# A nanobody against a Solirubrobacterales cupin

The target was a cupin domain-containing protein from Solirubrobacterales.

Target sequence: MTGFSTVNLLEIEDSTGDRAPGMEARFGRKHLNSRDLGVSLFRYAPNLRSPMAHSHREQEEAYVVVAGSGRVLLDDQVQDLHQWDVVRVAPEIVRAFEAGPNGLDIIAIGGPKPPEGDGVPGTAAWPDAQ

Starting nanobody, numbered sequentially along its chain: QVKLQESGGGLVQPGESLTLSCAVSVRDIIFSIMGWYRQAPGKQREMVASIELDDDTNYLDSVKGRFTVSRDNTKNTVKLQMNSLKPEDTAIYYCNAVRGYYRKIDDYWGQGTQVTVSS

Here is the predicted structure of the unmutated complex.
Amino acid sequence: MTGFSTVNLLEIEDSTGDRAPGMEARFGRKHLNSRDLGVSLFRYAPNLRSPMAHSHREQEEAYVVVAGSGRVLLDDQVQDLHQWDVVRVAPEIVRAFEAGPNGLDIIAIGGPKPPEGDGVPGTAAWPDAQ
Amino acid sequence: QVKLQESGGGLVQPGESLTLSCAVSVRDIIFSIMGWYRQAPGKQREMVASIELDDDTNYLDSVKGRFTVSRDNTKNTVKLQMNSLKPEDTAIYYCNAVRGYYRKIDDYWGQGTQVTVSS
């Protein structure tokens, strides 16, 4: 076992399969054999609101916009997202994403994951109807 | 509408194995968590095994090392491999799926499949 590893996130299987049209979720932690870091790719088709809102029990996460634009809902507040924005989100804050007219690609970076899992399904109250 | 259908239950001897399978009737639904619960007569329903979207798994302590949960996202199925079965594993086993929408969280259950381990 070496002290380094490399994976192309687009070569990781999309965990949504064909069950979430317009969304991709590719989780890098296990493919990198990473102890302390989660690095994942999420992609959203134009104008798509994420079908899921969630928070975490322990993990702080940061999200880097690598392509496109959109919005993020953080509990009850909305922020615009532009390419190369970075959003840090404390574990308890419910977050959900919406892609702009050209889609949204984000890299999620998470801290150490507890052994029992960390994601907490939540609800989001977007202030406008979609 | 979403329907979960379990299969693979039955009557076995102690030490034998069974594989439970759960099929989901619709393709265009993503679940954040899928898993298996069981309920023995006179007891509360308990979580046996769960698997998250990123394939992290959790197990009831009494089944760790004996049971394995897995998911096939392309076939929209979840399986529970049960090895070294014991009489105390006798129960109705239910498939469960949890999905978070940005407005509400939906929770789905199968009808259950009986697993009986003779004493």
């Amino acid at each position: 076992m070496t002290g380094f590893s490399t994976v192309n996130l687009l070569e990781i299987e999309d965990s949504t399969g064909d069950r979430a049209p317009g969304m991709e979720a590719r989780f890098g932690r296990k493919h990198l054999n990473s102890r302390d870091l989660g690095v994942s790719l999420f992609r959203y088709a134009p104008n798509l609101r994420s079908p899921m809102a969630h928070s975490h029990r322990e993990q702080e996460e940061a999200y880097v916009v690598v392509a496109g634009s959109g919005r993020v809902l953080l509990d009850d507040q909305v922020q615009d997202l532009h390419q190369w924005d970075v959003v840090r989100v404390a574990p308890e804050i419910v977050r959900a994403f919406e892609a702009g007219p050209n889609g949204l690609d984000i890299i999620a970076i998470g801290g150490p994951k507890p052994p029992e899992g960390d994601g907490v399904p939540g609800t989001a109250a977007w202030p406008d109807a979609q | 509408q979403v329907k979960l259908q379990e299969s693979g239950g039955g009557l076995v001897q102690p030490g034998e194995s069974l594989t439970l399978s759960c099929a989901v009737s619709v393709r265009d639904i993503i679940f954040s968590i899928m898993g298996w619960y069981r309920q023995a007569p006179g007891k509360q329903r308990e979580m046996v095994a769960s698997i998250e979207l990123d394939d992290d798994t959790n197990y009831l302590d009494s089944v760790k090392g004996r049971f394995t949960v897995s998911r096939d996202n392309t076939k929209n199925t979840v399986k529970l491999q049960m090895n070294s079965l014991k009489p105390e594993d006798t129960a109705i086993y239910y498939c469960n799926a949890v999905r978070g929408y940005y407005r509400k969280i939906d929770d789905y259950w199968g009808q259950g499949t009986q697993v009986t381990v003779s004493s």

Every binding outcome here was computed from predicted structures, and nothing was measured.

## The three binding loops

Step 1 made D28E and I30D in CDR1 and G100H in CDR3, and predicted binding went down. The changes lengthened one acid, added another and put a ring in place of glycine. Neither this variant nor the start could be placed reliably on the target, so contacts offered no explanation.

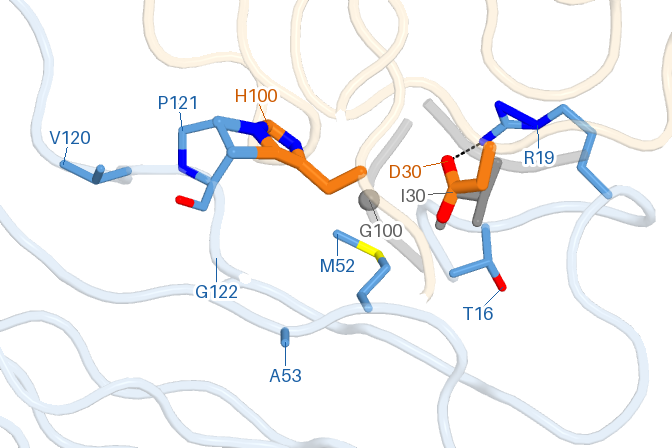
I30D and G100H near target Arg19, Met52 and Pro121, with old side chains gray, new ones orange and target residues blue. Throughout, dashed lines are the polar contacts of just the one model drawn; the text counts only contacts that most of the models share.

Step 2 tried L53G in CDR2 with G100F and Y101T in CDR3. Relative to the running best, modelled affinity was lowered. Two large side chains were cut back and a new one appeared, but the binding mode remained uncertain.

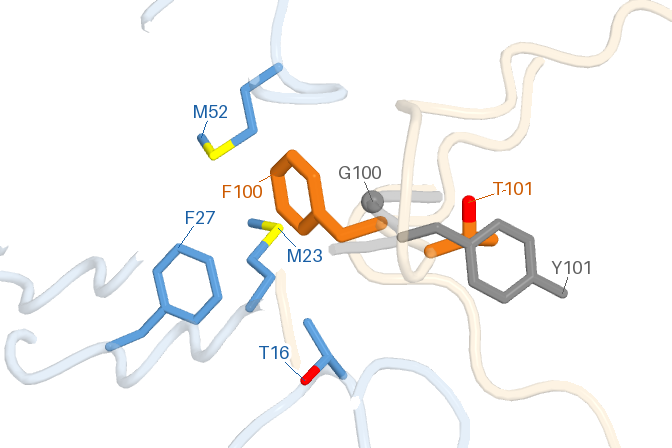
G100F and Y101T near target Thr16, Met23, Phe27 and Met52, with the old binder overlaid on the new pose.

Computationally, the binder carrying R27F in step 3 bound comparably to the running best. Trading a positive charge in CDR1 for an aromatic ring did not settle its position, and the change was dropped.

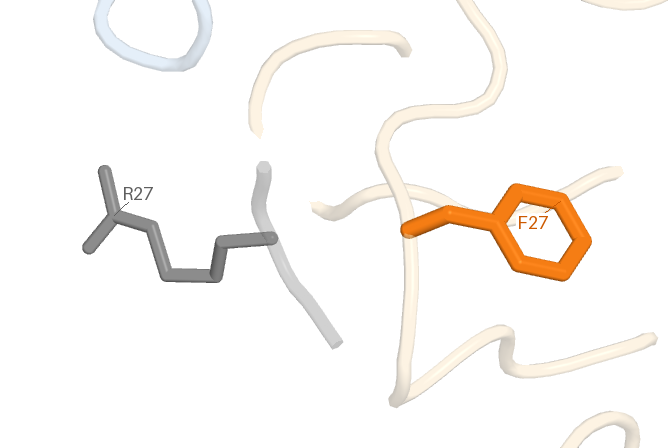
R27F, with the old binder overlaid on the new pose and no target residue near enough to draw.

With I30H in step 4, predicted binding fell. Both polar replacements for this CDR1 isoleucine had now appeared in poorer designs, which suggested a hydrophobic preference, though no dependable structure supported it.

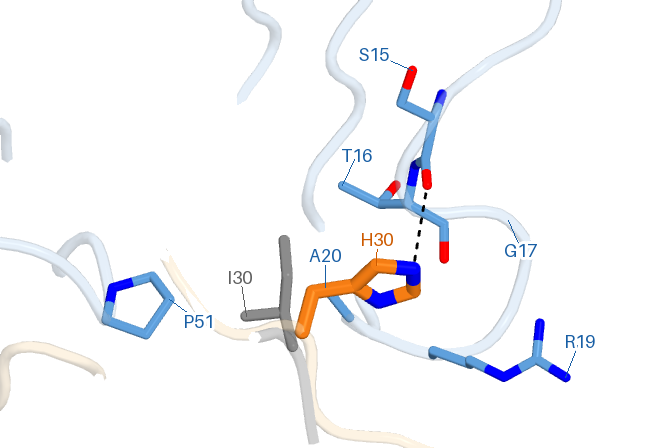
I30H near target Thr16, Arg19 and Ala20.

Step 5 introduced D56N, and expected affinity was neither raised nor lowered. The amide kept the shape of this CDR2 side chain while removing its charge. Placement stayed doubtful, and Asp56 was retained.

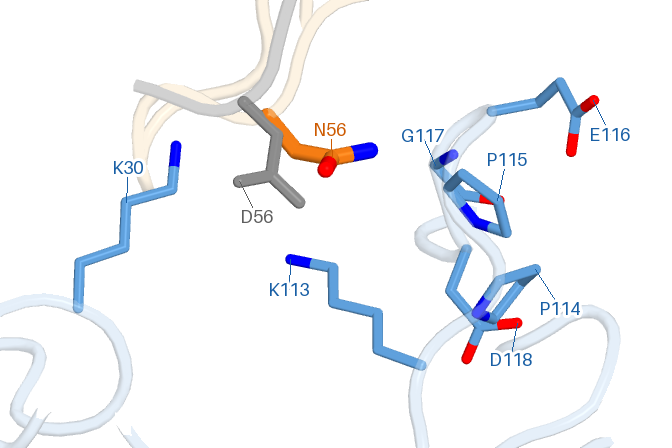
D56N near target Lys30 and the loop from Lys113 to Asp118.

The binder with the neighboring change D55N, in step 6, was computed to bind about as well as the running best. Its Asn55 formed a backbone hydrogen bond to target Lys30, a contact that needs no particular side chain. The change was not kept.

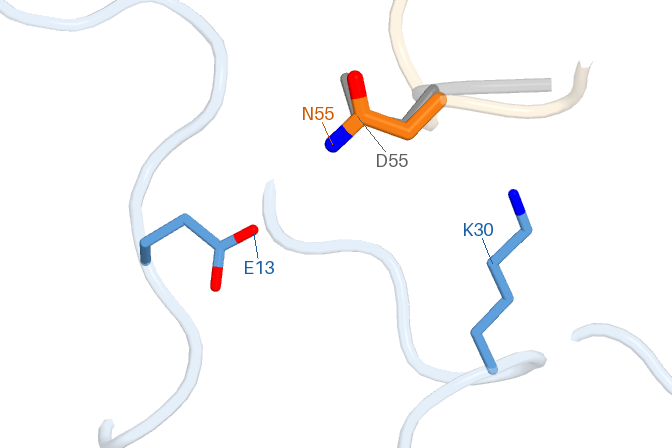
D55N near target Glu13 and Lys30.

Step 7 paired D54K with D55K, and modelled binding went down. Two negative charges in CDR2 became positive, but no trustworthy pose showed what they faced. The start remained the running best.

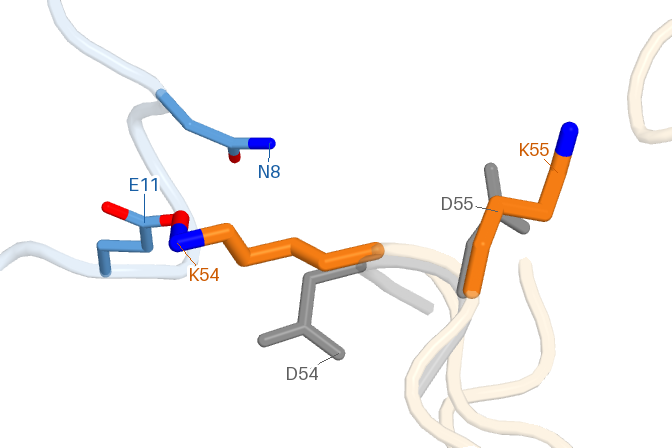
D54K and D55K near target Asn8 and Glu11, with the old binder overlaid on the new pose.

## Along the target's C-terminal stretch

Step 8 combined N58S in CDR2 with R103Q in CDR3. Predicted affinity was raised greatly, and this became the running best. The binder now had a defined position, with its small Ser58 lying against target Glu116 and hydrogen bonding to that residue's backbone. Binder Gln103 only grazed target Thr123, Ala124 and Ala125. Either the serine's fit or the removal of arginine could have mattered.

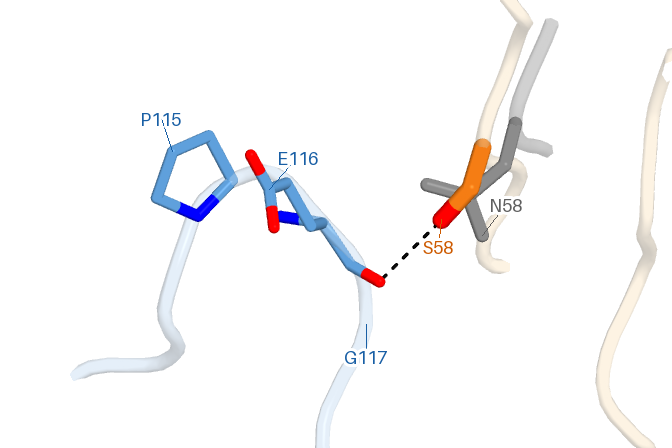
N58S beside target Pro115, Glu116 and Gly117.

Computationally, the binder carrying S32P, Y102D and I105T in step 9 bound favorably compared with the running best, and all three were carried forward. In CDR1, Pro32 rested on target Met52, which serine had only brushed. In CDR3, Asp102 lost the tyrosine's hydrogen bonds to target Ala124 and Gln130, and Thr105 sat more loosely than isoleucine against target Pro121 and Thr123.

Meanwhile, binder Gln103 took over the backbone pairing with target Ala124. Binder Arg27 and Thr74 gained backbone hydrogen bonds to target Arg19, although Arg27 lost its salt bridge to target Asp18. The benefit may have come from this wider resettling, and no single change could be credited.

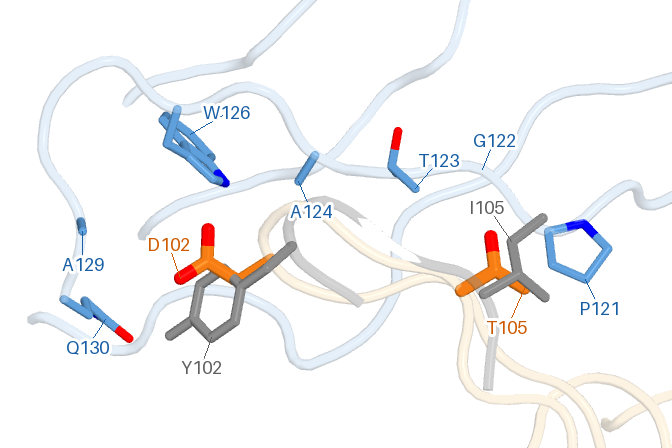
Y102D and I105T near target Pro121, Thr123, Ala124, Trp126 and Gln130.

## CDR1 and CDR2 around target Met52, Lys113 and Pro121

With P32A in step 10, predicted binding dropped sharply. Alanine made only glancing contact with target Met52 and Pro121. Binder Arg27, Ile29 and Thr74 lost their backbone hydrogen bonds to target Arg19, and gains elsewhere, including the restored salt bridge to target Asp18, did not compensate. Proline restricts the backbone, so it may have held CDR1 in a useful shape.

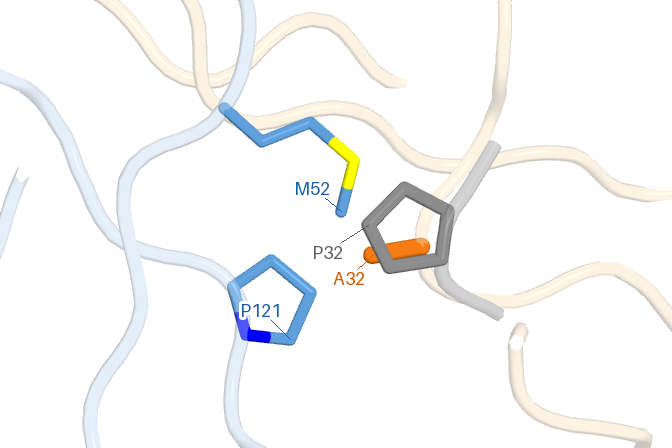
P32A beside target Met52 and Pro121.

Step 11 made I33L in CDR1. Modelled affinity was raised by a large margin, giving a new running best. Both isomers lay against target Pro121, so that contact alone did not explain the gain. Elsewhere, binder Asp56 settled against target Lys113 and binder Asp102 against target Arg49 and Trp126. Leucine branches farther from the backbone, which perhaps let the loops seat differently. Binder Pro32 also drew away from target Met52, suggesting that its value lay more in shaping the loop.

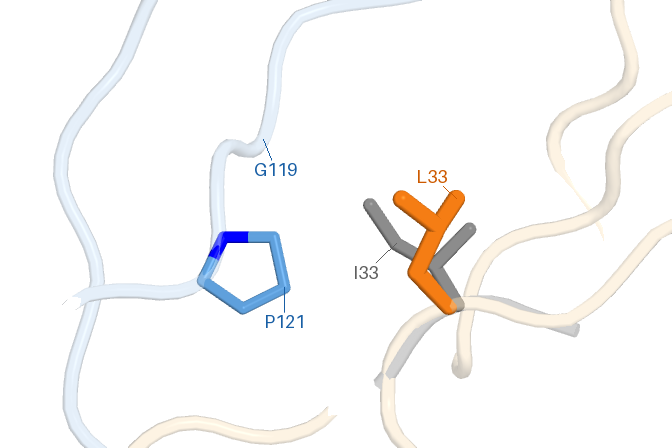
I33L beside target Gly119 and Pro121.

In step 12, the binder with L33Y, L53E and Y101W was predicted to bind far less well than the running best. Its Tyr33 spread from target Pro121 onto Gly119 and Val120, while its Trp101 kept the tyrosine's contacts with target Pro51 and Ala124. Binder Glu53 gained a hydrogen bond to target Ser15 and a salt bridge to target Arg19, but put a charge against target Phe27 and Met52, a hydrophobic patch suited to leucine. That mismatch or the larger rings could have caused the loss.

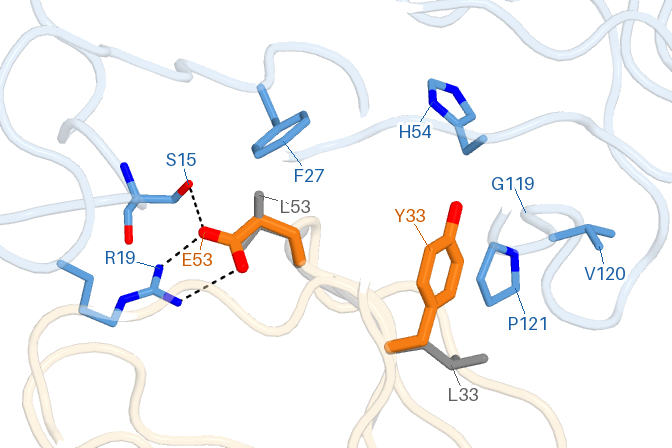
L53E and L33Y near target Ser15, Arg19, Phe27 and Pro121.

With P32V and E52S in step 13, computed binding went down steeply. Binder Glu52 had formed a salt bridge with target Lys113 and hydrogen bonds to the backbone of target Asp118 and Gly119, whereas the shorter serine held no lasting contact. Binder Val32 leaned on target Pro121 but lacked proline's constraint. Either change could have been costly.

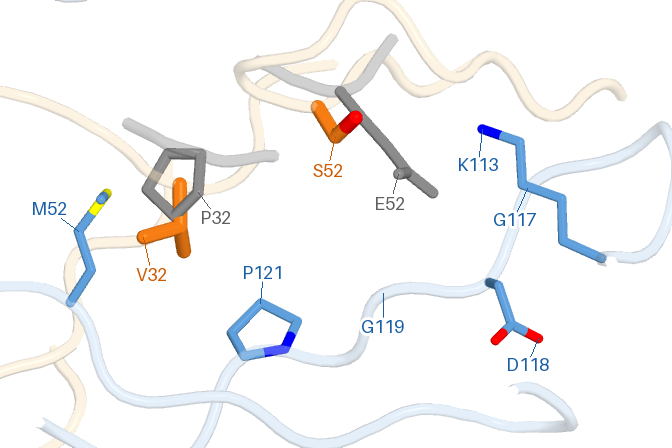
E52S and P32V near target Met52, Lys113, Asp118, Gly119 and Pro121.

## CDR3 and its neighboring loops

Step 14 brought together V26Q, D55E and G100T. Expected affinity was lowered substantially. Binder Gln26 lost valine's faint contact with target Arg19, and binder Glu55 kept the backbone bond to target Lys30. Binder Gly100 had paired backbone to backbone with target Ala53; threonine instead bonded to the backbone of target Pro51 and Ala53 and pressed on Pro121. In CDR2, Glu52 and Asp54 lost their salt bridges to target Lys113. Added bulk may have shifted the binder, though the changes were not separated.

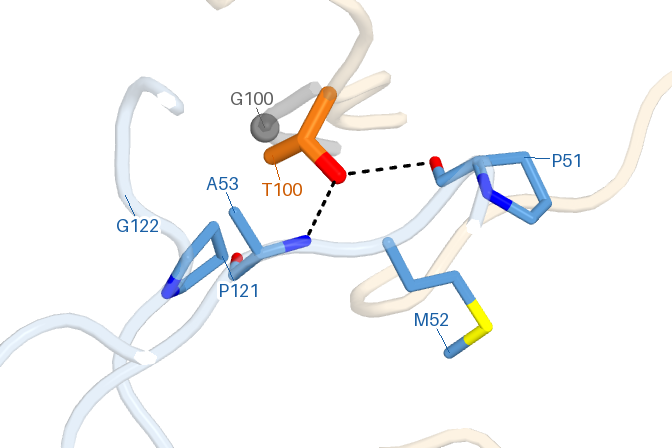
G100T among target Pro51, Met52, Ala53 and Pro121.

Computationally, the step 15 binder carrying D28N, L33I and Q103R bound much less favorably than the running best. Its Asn28 still met target Pro21, its Ile33 still met target Pro121, and its Arg103 kept glutamine's hydrogen bonds while adding contact with target Ala125. However, binder Asp102 lost its salt bridge to target Arg49, and binder Leu53 left target Met52. Undoing step 11 was a plausible contributor, though the other changes may have shared the cost.

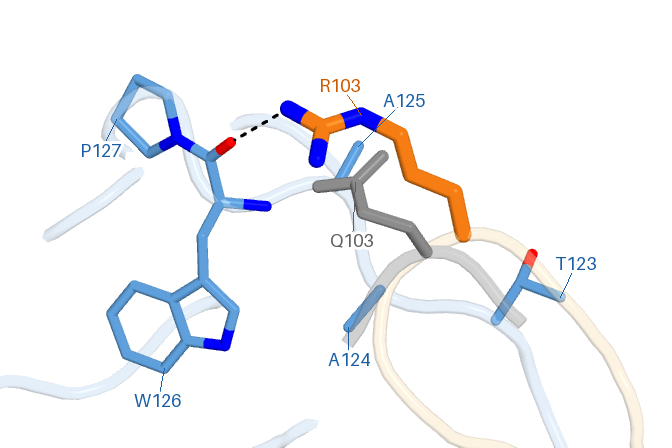
Q103R along target Thr123 to Pro127.

With R99K alone in step 16, predicted binding fell heavily. This CDR3 arginine had only skimmed target Pro121, and lysine only skimmed target Pro51. Yet binder Gly100 lost its backbone bond with target Ala53, binder Tyr101 came off target Pro51, and framework Asn76 came off target Arg19. Since the charge was unchanged, arginine's shape or hydrogen bonding may have supported the loop itself.

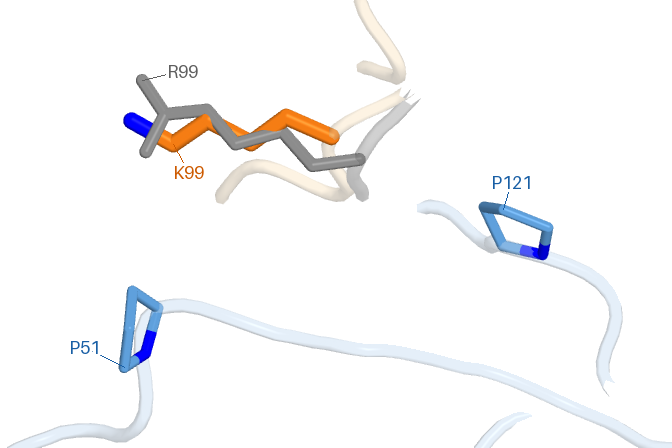
R99K near target Pro51 and Pro121.

## The binder's acids near target Lys113 and Arg49

Step 17 tried P32V, D54K and S58A. Relative to the running best, modelled affinity was lowered greatly, and the binder could no longer be placed with confidence. Its Asp54 had touched target Phe27 and formed a salt bridge with target Lys113, which lysine would be expected to repel. Alanine lacked the hydroxyl that let binder Ser58 bond to target Glu116, and the CDR1 proline was gone too. Any of these could have contributed.

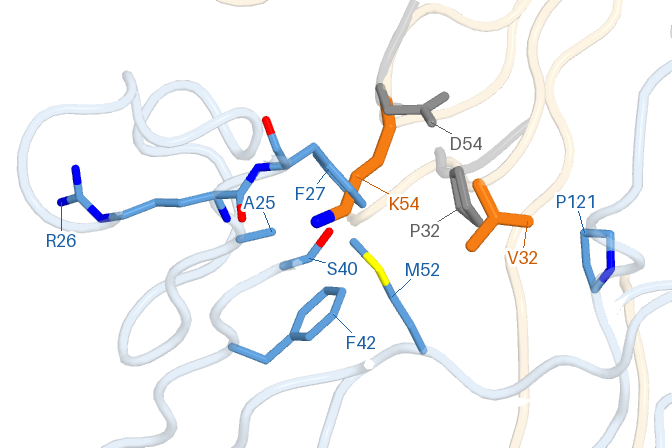
D54K and P32V near target Phe27, Met52 and Pro121, with the variant overlaid on the earlier design's pose.

In step 18, the binder with E52A, D102Y and Q103R was computed to bind far less favorably than the running best. Its Ala52 kept none of glutamate's contacts. Its Tyr102 lay against target Arg49, Trp126 and Ala129 but could not form aspartate's salt bridge. Binder Arg103 reached target Ala129 and Gln130, while binder Thr105 lost its hydrogen bonds to target Thr123. The added contact with the target's tail apparently failed to offset the lost polar interactions.

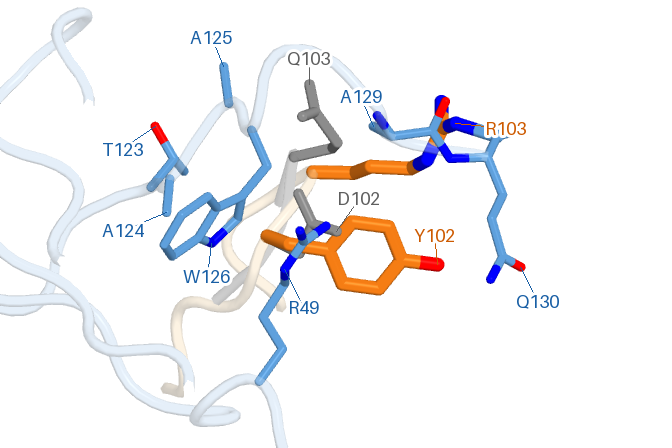
Q103R and D102Y near target Arg49, Ala124, Trp126, Ala129 and Gln130.

## The whole interface

The best design overall came from step 11. It carried S32P, I33L, N58S, Y102D, R103Q and I105T, had a confidently modelled interface, and was predicted to bind far better than the start.

Final sequence: QVKLQESGGGLVQPGESLTLSCAVSVRDIIFPLMGWYRQAPGKQREMVASIELDDDTSYLDSVKGRFTVSRDNTKNTVKLQMNSLKPEDTAIYYCNAVRGYDQKTDDYWGQGTQVTVSS

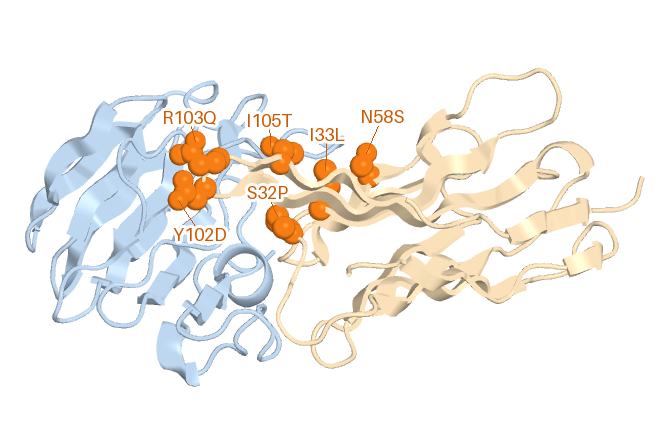
The final complex, with the target pale blue, the binder pale orange and side chains that differ from the start as orange spheres.

The predictions favored an acidic CDR2, with Glu52, Asp54 and Asp56 around target Lys113. Alongside these, hydrophobic Leu53 covered target Phe27 and Met52, and small, polar Ser58 bonded to the backbone of target Glu116. In CDR3, the favored design had Gly100 paired with target Ala53, aromatic Tyr101 on target Pro51, acidic Asp102 at target Arg49, and neutral, polar Gln103 and Thr105 along target Thr123 to Trp126. Most of these preferences rested on contacts and grouped changes.

Single changes gave firmer support for three binder residues: leucine at 33 against target Pro121, proline at 32 and arginine at 99. The latter two probably shaped their loops for backbone hydrogen bonds to target Arg19 and Ala53. The predictions disfavored designs that shortened binder Glu52, put lysine at 54, made position 30 or 53 polar, enlarged Gly100 or restored arginine at 103. Above all, they favored keeping the backbone pairings and the salt bridges to target Lys113 and Arg49 over adding contacts elsewhere.